# A nanobody against a DUF559 domain-containing protein

The nanobody covers a patch of strands and loops, with helices close by, on a DUF559 domain-containing protein from Micrococcaceae. This surface mixes aromatic, aliphatic and charged side chains.

Target sequence: MAGHRLRLRDGDLVEIDGVLLTSIARTWVDLATMLPMDDLIVSGDAIISEHSRSFAPRKAMVPLAELREFVAKANGIHGVRKARLALESLRVGVDSPPETRLRLMLDDAGLPEFLPDYPVEDILGRPVWTDLGCPQYRTCLEYDGEHHLAPEQQAIDAYRDQRVSEAGWRQVKINRIDMGRGPDWVVSRVAQALRKQGWSC

Starting nanobody: QVQLVESGGGLVQAGGSLRLSCAASGSIPSNSFAGWYRQAPGKQRELVATISGDGVTYYADSVKGRFTISRDNAKNTVYLQMNSLKPEDTAVYYCRHMSRSGGEEYDYWGQGTQVTVSS

Predicted complex (target, then binder):
Amino acid sequence: MAGHRLRLRDGDLVEIDGVLLTSIARTWVDLATMLPMDDLIVSGDAIISEHSRSFAPRKAMVPLAELREFVAKANGIHGVRKARLALESLRVGVDSPPETRLRLMLDDAGLPEFLPDYPVEDILGRPVWTDLGCPQYRTCLEYDGEHHLAPEQQAIDAYRDQRVSEAGWRQVKINRIDMGRGPDWVVSRVAQALRKQGWSC
Amino acid sequence: QVQLVESGGGLVQAGGSLRLSCAASGSIPSNSFAGWYRQAPGKQRELVATISGDGVTYYADSVKGRFTISRDNAKNTVYLQMNSLKPEDTAVYYCRHMSRSGGEEYDYWGQGTQVTVSS
Repeated sequence: MAGHRLRLRDGDLVEIDGVLLTSIARTWVDLATMLPMDDLIVSGDAIISEHSRSFAPRKAMVPLAELREFVAKANGIHGVRKARLALESLRVGVDSPPETRLRLMLDDAGLPEFLPDYPVEDILGRPVWTDLGCPQYRTCLEYDGEHHLAPEQQAIDAYRDQRVSEAGWRQVKINRIDMGRGPDWVVSRVAQALRKQGWSC
Repeated sequence: QVQLVESGGGLVQAGGSLRLSCAASGSIPSNSFAGWYRQAPGKQRELVATISGDGVTYYADSVKGRFTISRDNAKNTVYLQMNSLKPEDTAVYYCRHMSRSGGEEYDYWGQGTQVTVSS
């Protein structure tokens, strides 16, 4: 394990089970010197996330407002400039790293912004929660990971998809194979959907 | 439990301005989507504007350029600044918060505030 001498300030340390550790906010800024920008953003989205569809619901490890405050006061820490840039790309509500990577991939291609955990309103005004949504062009995305659904869940998902379509939204489902084909493939599929919804580029 | 209380409605002449406020009592997830909806007599309720937890906004075409939605997370309050009001803006305005946390969906509505725009 490589050791580093770090200048520590108030709020840079926490104690857990009798052990002094760098805080999560400080650790994230320190990681900026080691991680590519996209990975830093992925980790930042995970740190600020306030919901989870998986096992246990969780509060954010660090609320976004608190992370912003920490970074604003972090002058002189190595990596802080990169952390400030990454901070502008963080979004609350991401369930998993592939969702962040998908969002960044679309943003890098110049597509309209997609927001995590976006509630599409059905024709009765009830929310249908989507992984990413673009209300400007009524286009939403679902990241469909590798799992097998029971028949009951398949029927629930089909009814959900119908509610989205009836509301005039176009849904694009992106899976792990799509992501593995690379950004040109994924971007082309999403751009096609956006153009069908009136995007003029 | 979350309760939403709207205020700031009233009677105003065409061309005038009003600012609606929606104060939430209780805990609101930081990723909640807040919105304003309106329902005119004899019409279906319609979306006016939304704002994400991160401050990203969306406006219905009928109000774009005239209305501004904003939020103050420290005060748990969402605002709708309504400028250049027209008689067709007359409606009951409802505040809404939508969120999802821990596998649970939350969809809260206020009781509404009347906005009347006279010619």

Numbering is sequential along each chain, with no antibody scheme applied. Every structure and every effect on binding described here is computed, not measured.

At the start, the nanobody's CDR1 meets target Glu50, Val92, Leu115, Tyr118 and Pro119. CDR2 lies against target Arg91, Leu115, Pro135 and Gln136, while CDR3 reaches Asp117, Glu121 and Trp129, among others. Each candidate makes its substitutions in the incumbent, the best design so far, and is compared with it.

## Candidate 1: Asn31Lys + Thr50Ile

What happens with lysine in CDR1 and isoleucine in CDR2?

Result: The pair is predicted to improve binding and becomes the incumbent. Lys31 keeps asparagine's packing on target Val92, adding a salt bridge to Asp117 and a hydrogen bond to the Glu50 backbone. Ile50 packs against target Tyr118, which threonine only grazes, and binder Phe33 gains contact with Asp117. This comparison alone cannot credit either substitution.

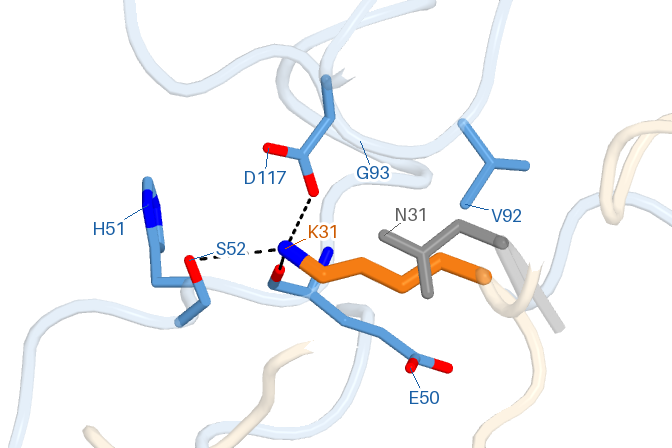
Asn31Lys, old side chain in gray and new in orange, with target Glu50, Val92 and Asp117 among the residues in blue. Each close-up shows one of several predicted models, with close polar atoms joined by dashes; the text follows the consensus of the predictions, so the two can differ.

## Candidate 2: Lys31Asn

What if position 31 returns to asparagine while Ile50 stays?

Result: This candidate is expected to be a stronger binder and takes over. Lysine's salt bridge and hydrogen bond disappear, and Asn31 only brushes target Glu50, Val92 and Asp117, so the contacts do not explain the gain. With Thr50Ile now the sole change from the start, the earlier improvement belongs to isoleucine, probably because its nonpolar side chain suits the ring of target Tyr118.

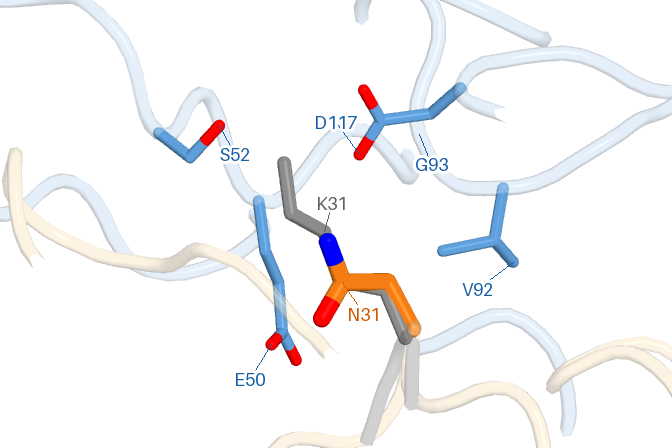
Lys31Asn beside target Glu50, Val92 and Asp117.

## Candidate 3: Asp54Phe

How does an aromatic ring fare at this CDR2 position?

Result: The substitution is computed to be unfavorable. Asp54 rests on target Arg91 and hydrogen-bonds to the Val92 backbone. Phenylalanine packs against Leu64, Arg91 and Val92 but cannot make that bond, and binder Val56 loses contact with Arg91. The extra packing apparently fails to cover these losses.

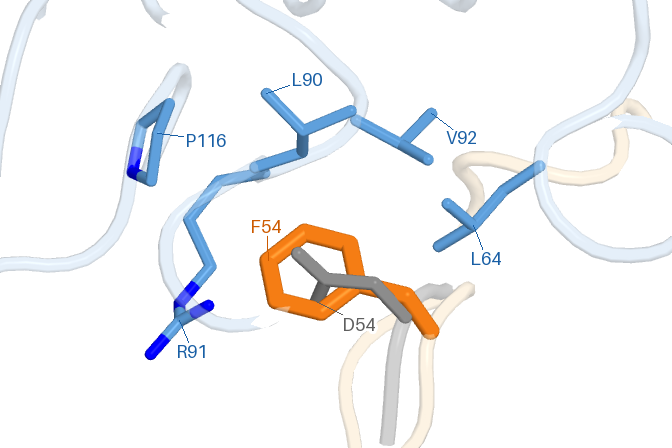
Asp54Phe with target Leu64, Arg91 and Val92.

## Candidate 4: Met98Asp

What does a short acidic side chain do in place of this CDR3 methionine?

Result: Met98Asp is predicted to impair binding severely. Methionine lies against target Pro119 and Trp129, whereas the variant has no reliable modelled placement. A charged group is likely a poor partner for those two largely nonpolar rings.

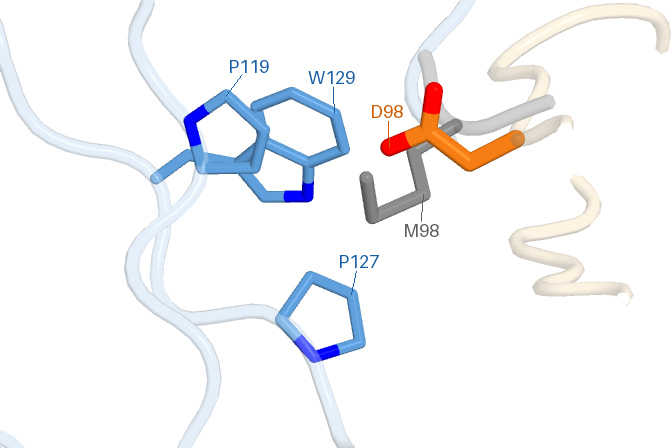
Met98Asp near target Pro119, Pro127 and Trp129.

## Candidate 5: Asp107Leu

What follows from trading an acid for leucine late in CDR3?

Result: Predicted binding is essentially unchanged, and the incumbent stays. Both residues pack on target Pro127. Binder Met98 gains contact with Glu121, while it and Glu105 lose packing on Trp129, so the contacts are rearranged without evident benefit.

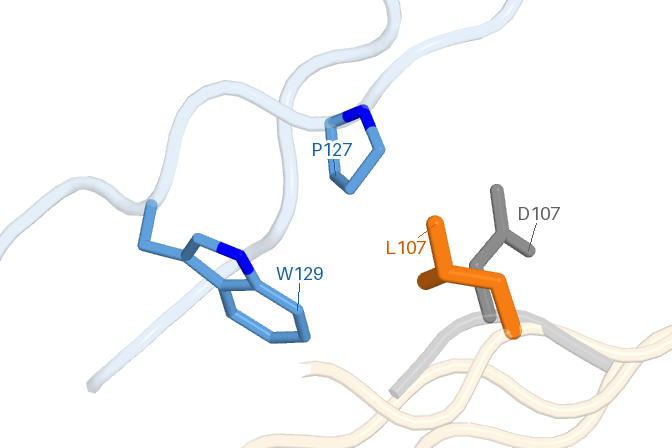
Asp107Leu with target Pro127 and Trp129.

## Candidate 6: Arg96Lys

How does lysine compare with arginine at the base of CDR3?

Result: The candidate is expected to be a much weaker binder. Arg96 forms a salt bridge with target Glu121 and a hydrogen bond to the Gly125 backbone. With lysine, no trustworthy arrangement of the complex emerges. Charge alone seems insufficient: arginine's longer, forked side chain may be needed to reach both partners.

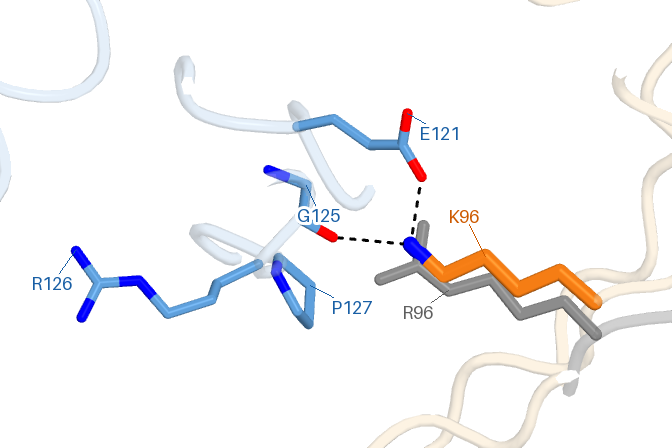
Arg96Lys near target Glu121, Gly125 and Pro127.

## Candidate 7: Arg96Leu

What about a nonpolar residue at the same position?

Result: Leucine is expected to hurt badly, and the nanobody's placement is again uncertain. Its side chain can neither pair with target Glu121 nor donate a hydrogen bond to Gly125. Both replacements point to a need for arginine's particular combination of charge and shape.

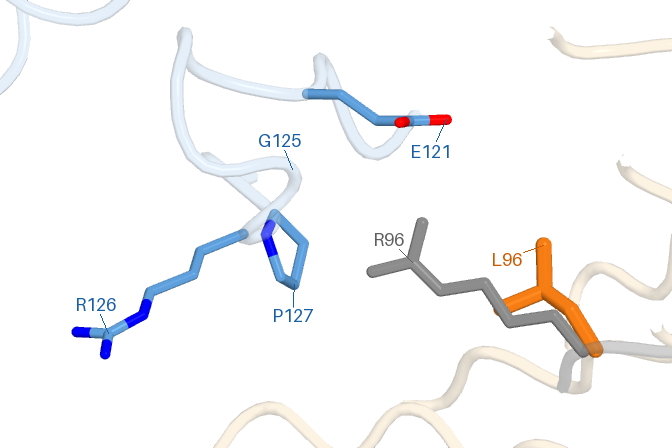
Arg96Leu, laid onto the earlier design's pose, with target Glu121, Gly125 and Pro127.

## Candidate 8: Gly103Glu

What happens when this CDR3 glycine acquires an acidic side chain?

Result: The change is predicted to impair binding. Gly103 skims target Ser52 and Ser54, and glutamate finds no lasting partner. These faint contacts explain little, though the loop may depend on glycine's flexibility.

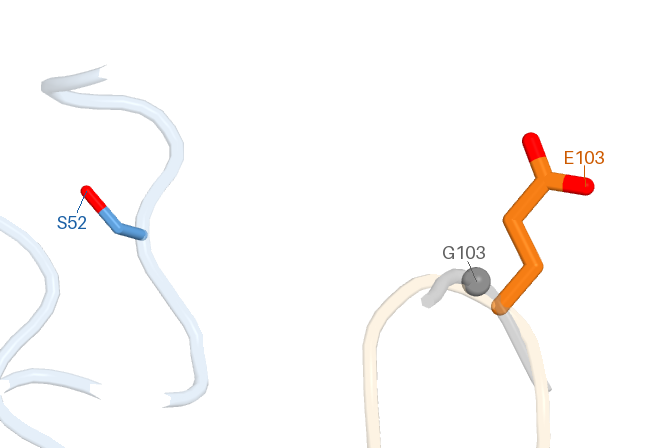
Gly103Glu near target Ser52.

## Candidate 9: Asn31Asp

How does a negative charge fare at position 31 of CDR1?

Result: Asn31Asp is computed to be strongly unfavorable. Where neutral asparagine lightly touches target Glu50, Val92 and Asp117, aspartate puts a like charge close to Asp117. The nanobody shifts, and its framework Tyr37 loses a hydrogen bond to target Glu121. Since the two side chains are nearly the same size, repulsion is the likely cause.

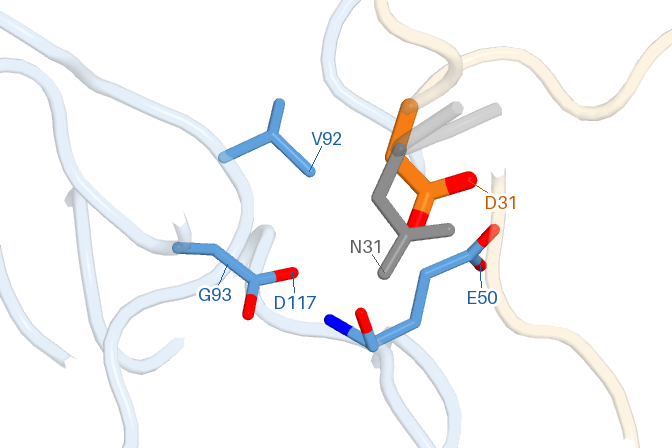
Asn31Asp with target Glu50, Val92 and Asp117.

## Candidate 10: Arg100Trp

What does tryptophan do in place of this CDR3 arginine?

Result: A weaker binder is expected. Arg100 packs on target Trp129 and forms a salt bridge with Asp117, although it also sits near the positive Arg53. Tryptophan keeps the Trp129 contact and removes that like-charge pairing, and binder Glu105 gains packing on Pro127. The lost salt bridge appears to matter more.

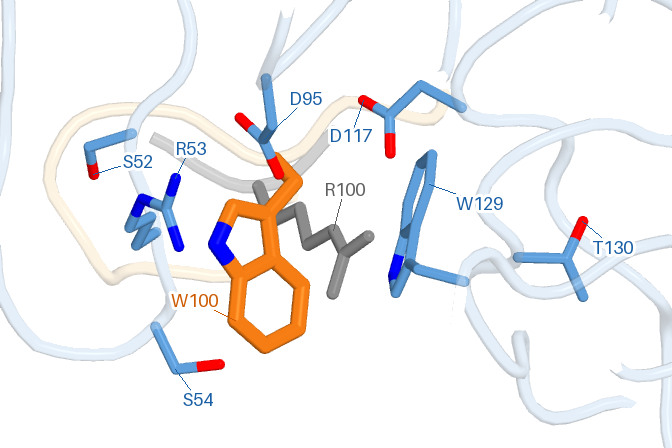
Arg100Trp with target Arg53, Asp117 and Trp129.

## Candidate 11: Asp54Ser

How does a small hydroxyl side chain compare with aspartate in CDR2?

Result: Serine is expected to help, and this candidate becomes the incumbent. Ser54 retains the packing on target Arg91 and the hydrogen bond to the Val92 backbone, while its own backbone now bonds to target Arg68. A smaller, neutral residue may let the loop settle where both bonds can form.

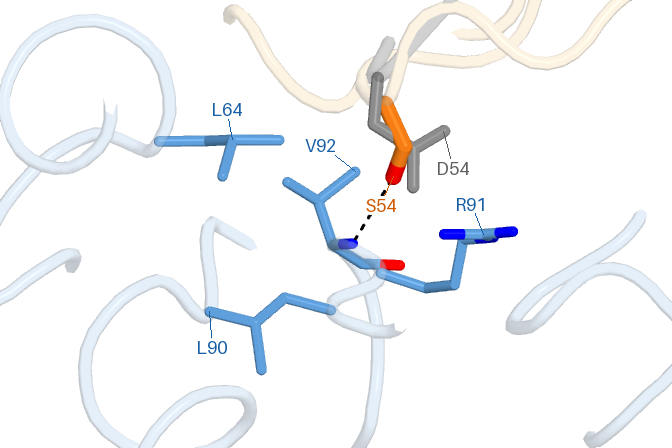
Asp54Ser with target Leu64, Arg91 and Val92.

## Candidate 12: Arg100Ile

What if position 100 carries a branched aliphatic residue?

Result: Binding is predicted to be greatly impaired. Isoleucine packs against target Ser52, Arg53 and Trp129, but the salt bridge to Asp117 is gone, as is the hydrogen bond from binder Glu105 to Trp129. As with tryptophan, packing does not seem to replace the charge pair.

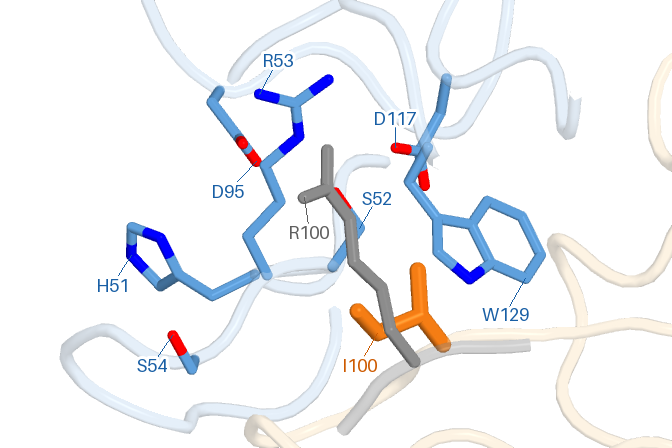
Arg100Ile with target Ser52, Arg53, Asp117 and Trp129.

## Candidate 13: Ser27Val

What effect does valine have early in CDR1?

Result: The substitution is computed to be neutral and is not kept. Neither serine nor valine holds a contact with the target. Nearby, the backbone of binder Ser30 gains a hydrogen bond to target Glu50, with no clear predicted benefit.

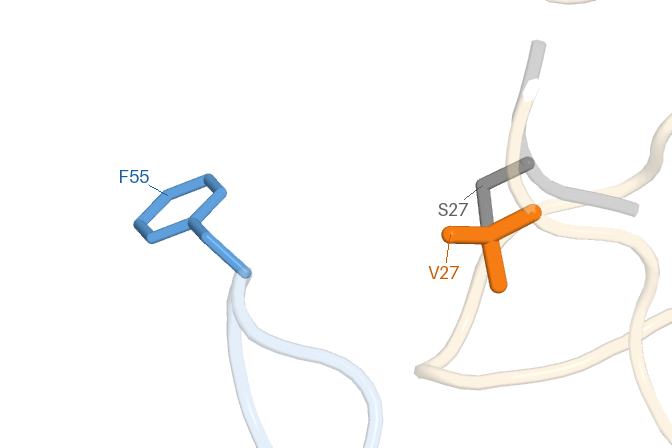
Ser27Val near target Phe55.

## Candidate 14: Ser99Gly + Tyr108Trp

What comes of shrinking one CDR3 residue and enlarging another?

Result: The pair is expected neither to help nor to hurt, so the incumbent stands. Position 99 only grazes target Trp129 as serine or glycine, and neither aromatic residue at 108 engages the target consistently. Both appear peripheral, though they are not tested separately.

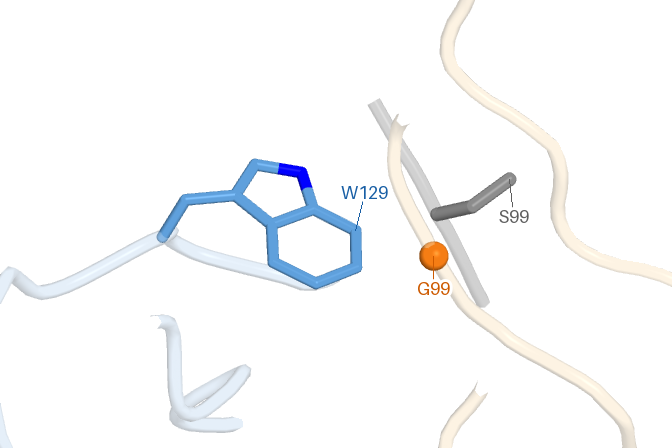
Ser99Gly beside target Trp129.

## Candidate 15: Ser54Ala

What happens when position 54 has a methyl group alone?

Result: Alanine is computed to be highly unfavorable. The hydrogen bonds to target Arg68 and the Val92 backbone vanish along with the Arg91 packing, leaving faint contact with Leu64, Arg68 and Val92. Small size is evidently not enough. Aspartate and serine both bond to Val92, while phenylalanine and alanine do not, suggesting that a polar side chain anchors this loop.

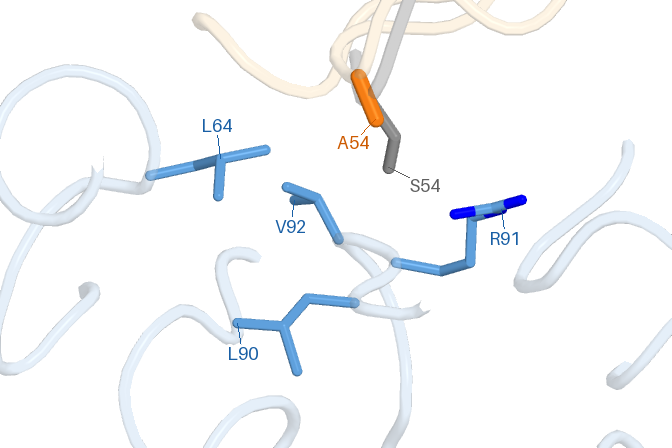
Ser54Ala with target Leu64, Arg91 and Val92.

## Candidate 16: Ser27Arg

How does a long, positive side chain behave at position 27?

Result: The candidate is expected to bind about as well as the incumbent, which remains. Arginine forms a salt bridge with target Glu50, where serine has no stable contact. An exposed charge pair at the rim may gain little over contact with water.

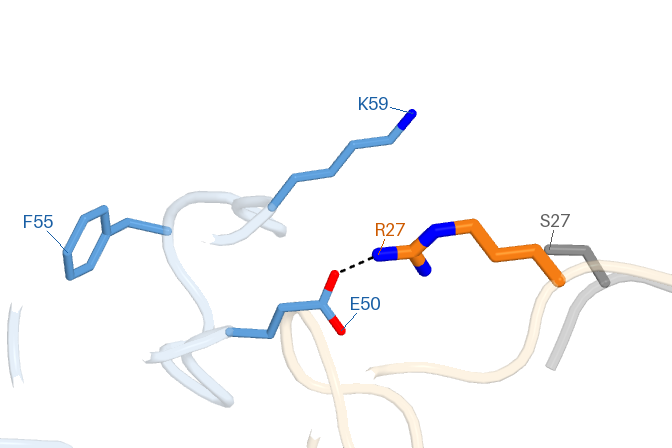
Ser27Arg with target Glu50, Phe55 and Lys59.

## Candidate 17: Asn31Thr

What does threonine do at position 31?

Result: No appreciable change in binding is predicted, and asparagine stays. In the incumbent, Asn31 packs on target Val92; threonine does so too and also meets Glu50. Compact, neutral polar residues seem to suit this spot better than either charge tried.

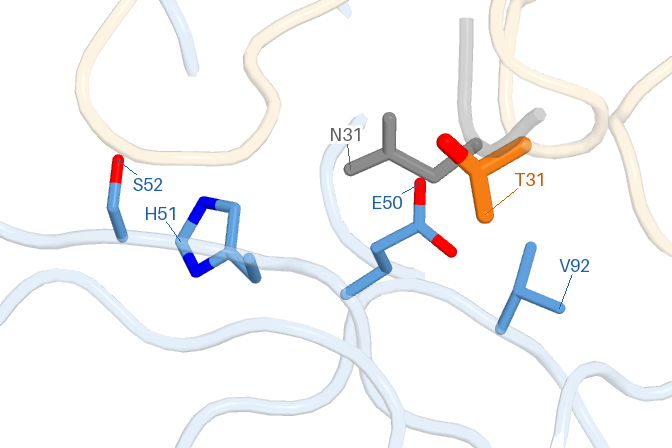
Asn31Thr with target Glu50 and Val92.

## Candidate 18: Phe33Glu

What follows from replacing this CDR1 ring with an acid?

Result: Phe33Glu is expected to hurt severely. Phenylalanine packs against target Leu115, Asp117, Tyr118 and Pro119. The variant is modelled in a different pose, with Glu33 touching target Pro36 and Met37, hydrogen-bonding to the Met37 backbone and pairing with Lys82. The original, largely nonpolar patch beside Asp117 probably cannot accommodate a negative charge.

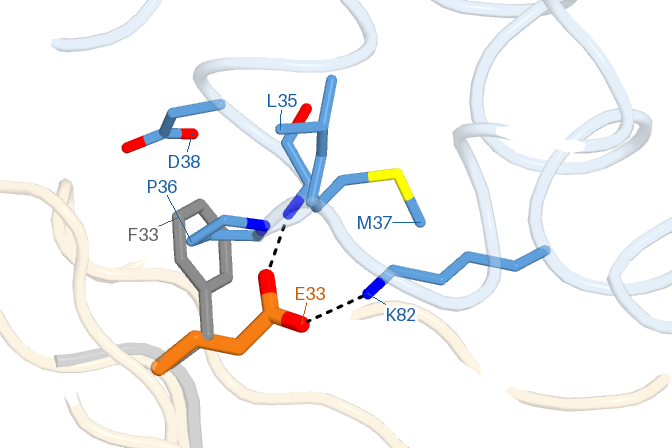
Phe33Glu, with the old binder laid onto the new pose, near target Pro36, Met37 and Lys82.

## The final design: Thr50Ile + Asp54Ser

Candidate 11 is the best design overall. It differs from the start by two CDR2 substitutions, has a confidently modelled interface and is expected to be a much stronger binder.

Final nanobody: QVQLVESGGGLVQAGGSLRLSCAASGSIPSNSFAGWYRQAPGKQRELVAIISGSGVTYYADSVKGRFTISRDNAKNTVYLQMNSLKPEDTAVYYCRHMSRSGGEEYDYWGQGTQVTVSS

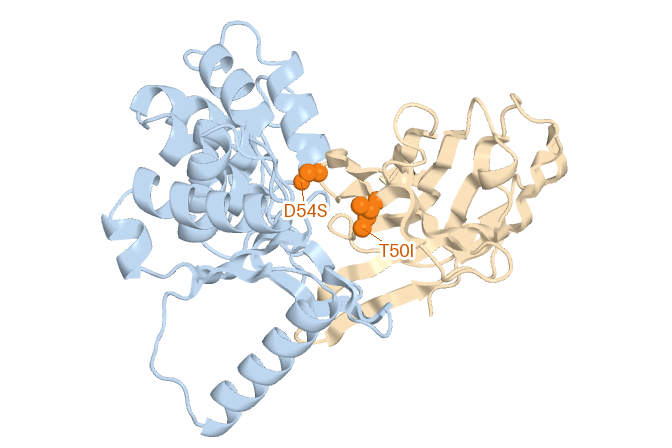
The whole final complex, with the target in pale blue, the binder in pale orange and the side chains changed by Thr50Ile + Asp54Ser as orange spheres.

## What this target wants from a binder

The predictions favor a nonpolar center: binder Phe33 on target Leu115, Tyr118 and Pro119, Ile50 on Tyr118, and Met98 on Pro119 and Trp129. Around it they favor precise polar partners: Arg96 for target Glu121 and the Gly125 backbone, Arg100 for Asp117, and Ser54 for Arg68 and the Val92 backbone. Binder position 31 does best with a compact, neutral residue such as asparagine or threonine.

Binder Ser30, Tyr37, Val56, Tyr58 and Glu105 also contact the target, but their importance is not tested directly. Positions 27 and 107, and 99 and 108 together, tolerate the substitutions tried without a predicted gain.

The predictions argue against acids at binder positions 31, 33, 98 and 103, against nonpolar residues at 54, 96 and 100, and against lysine at 31 or 96. A new salt bridge or extra packing does not by itself mean stronger predicted binding, especially when it costs an existing polar anchor.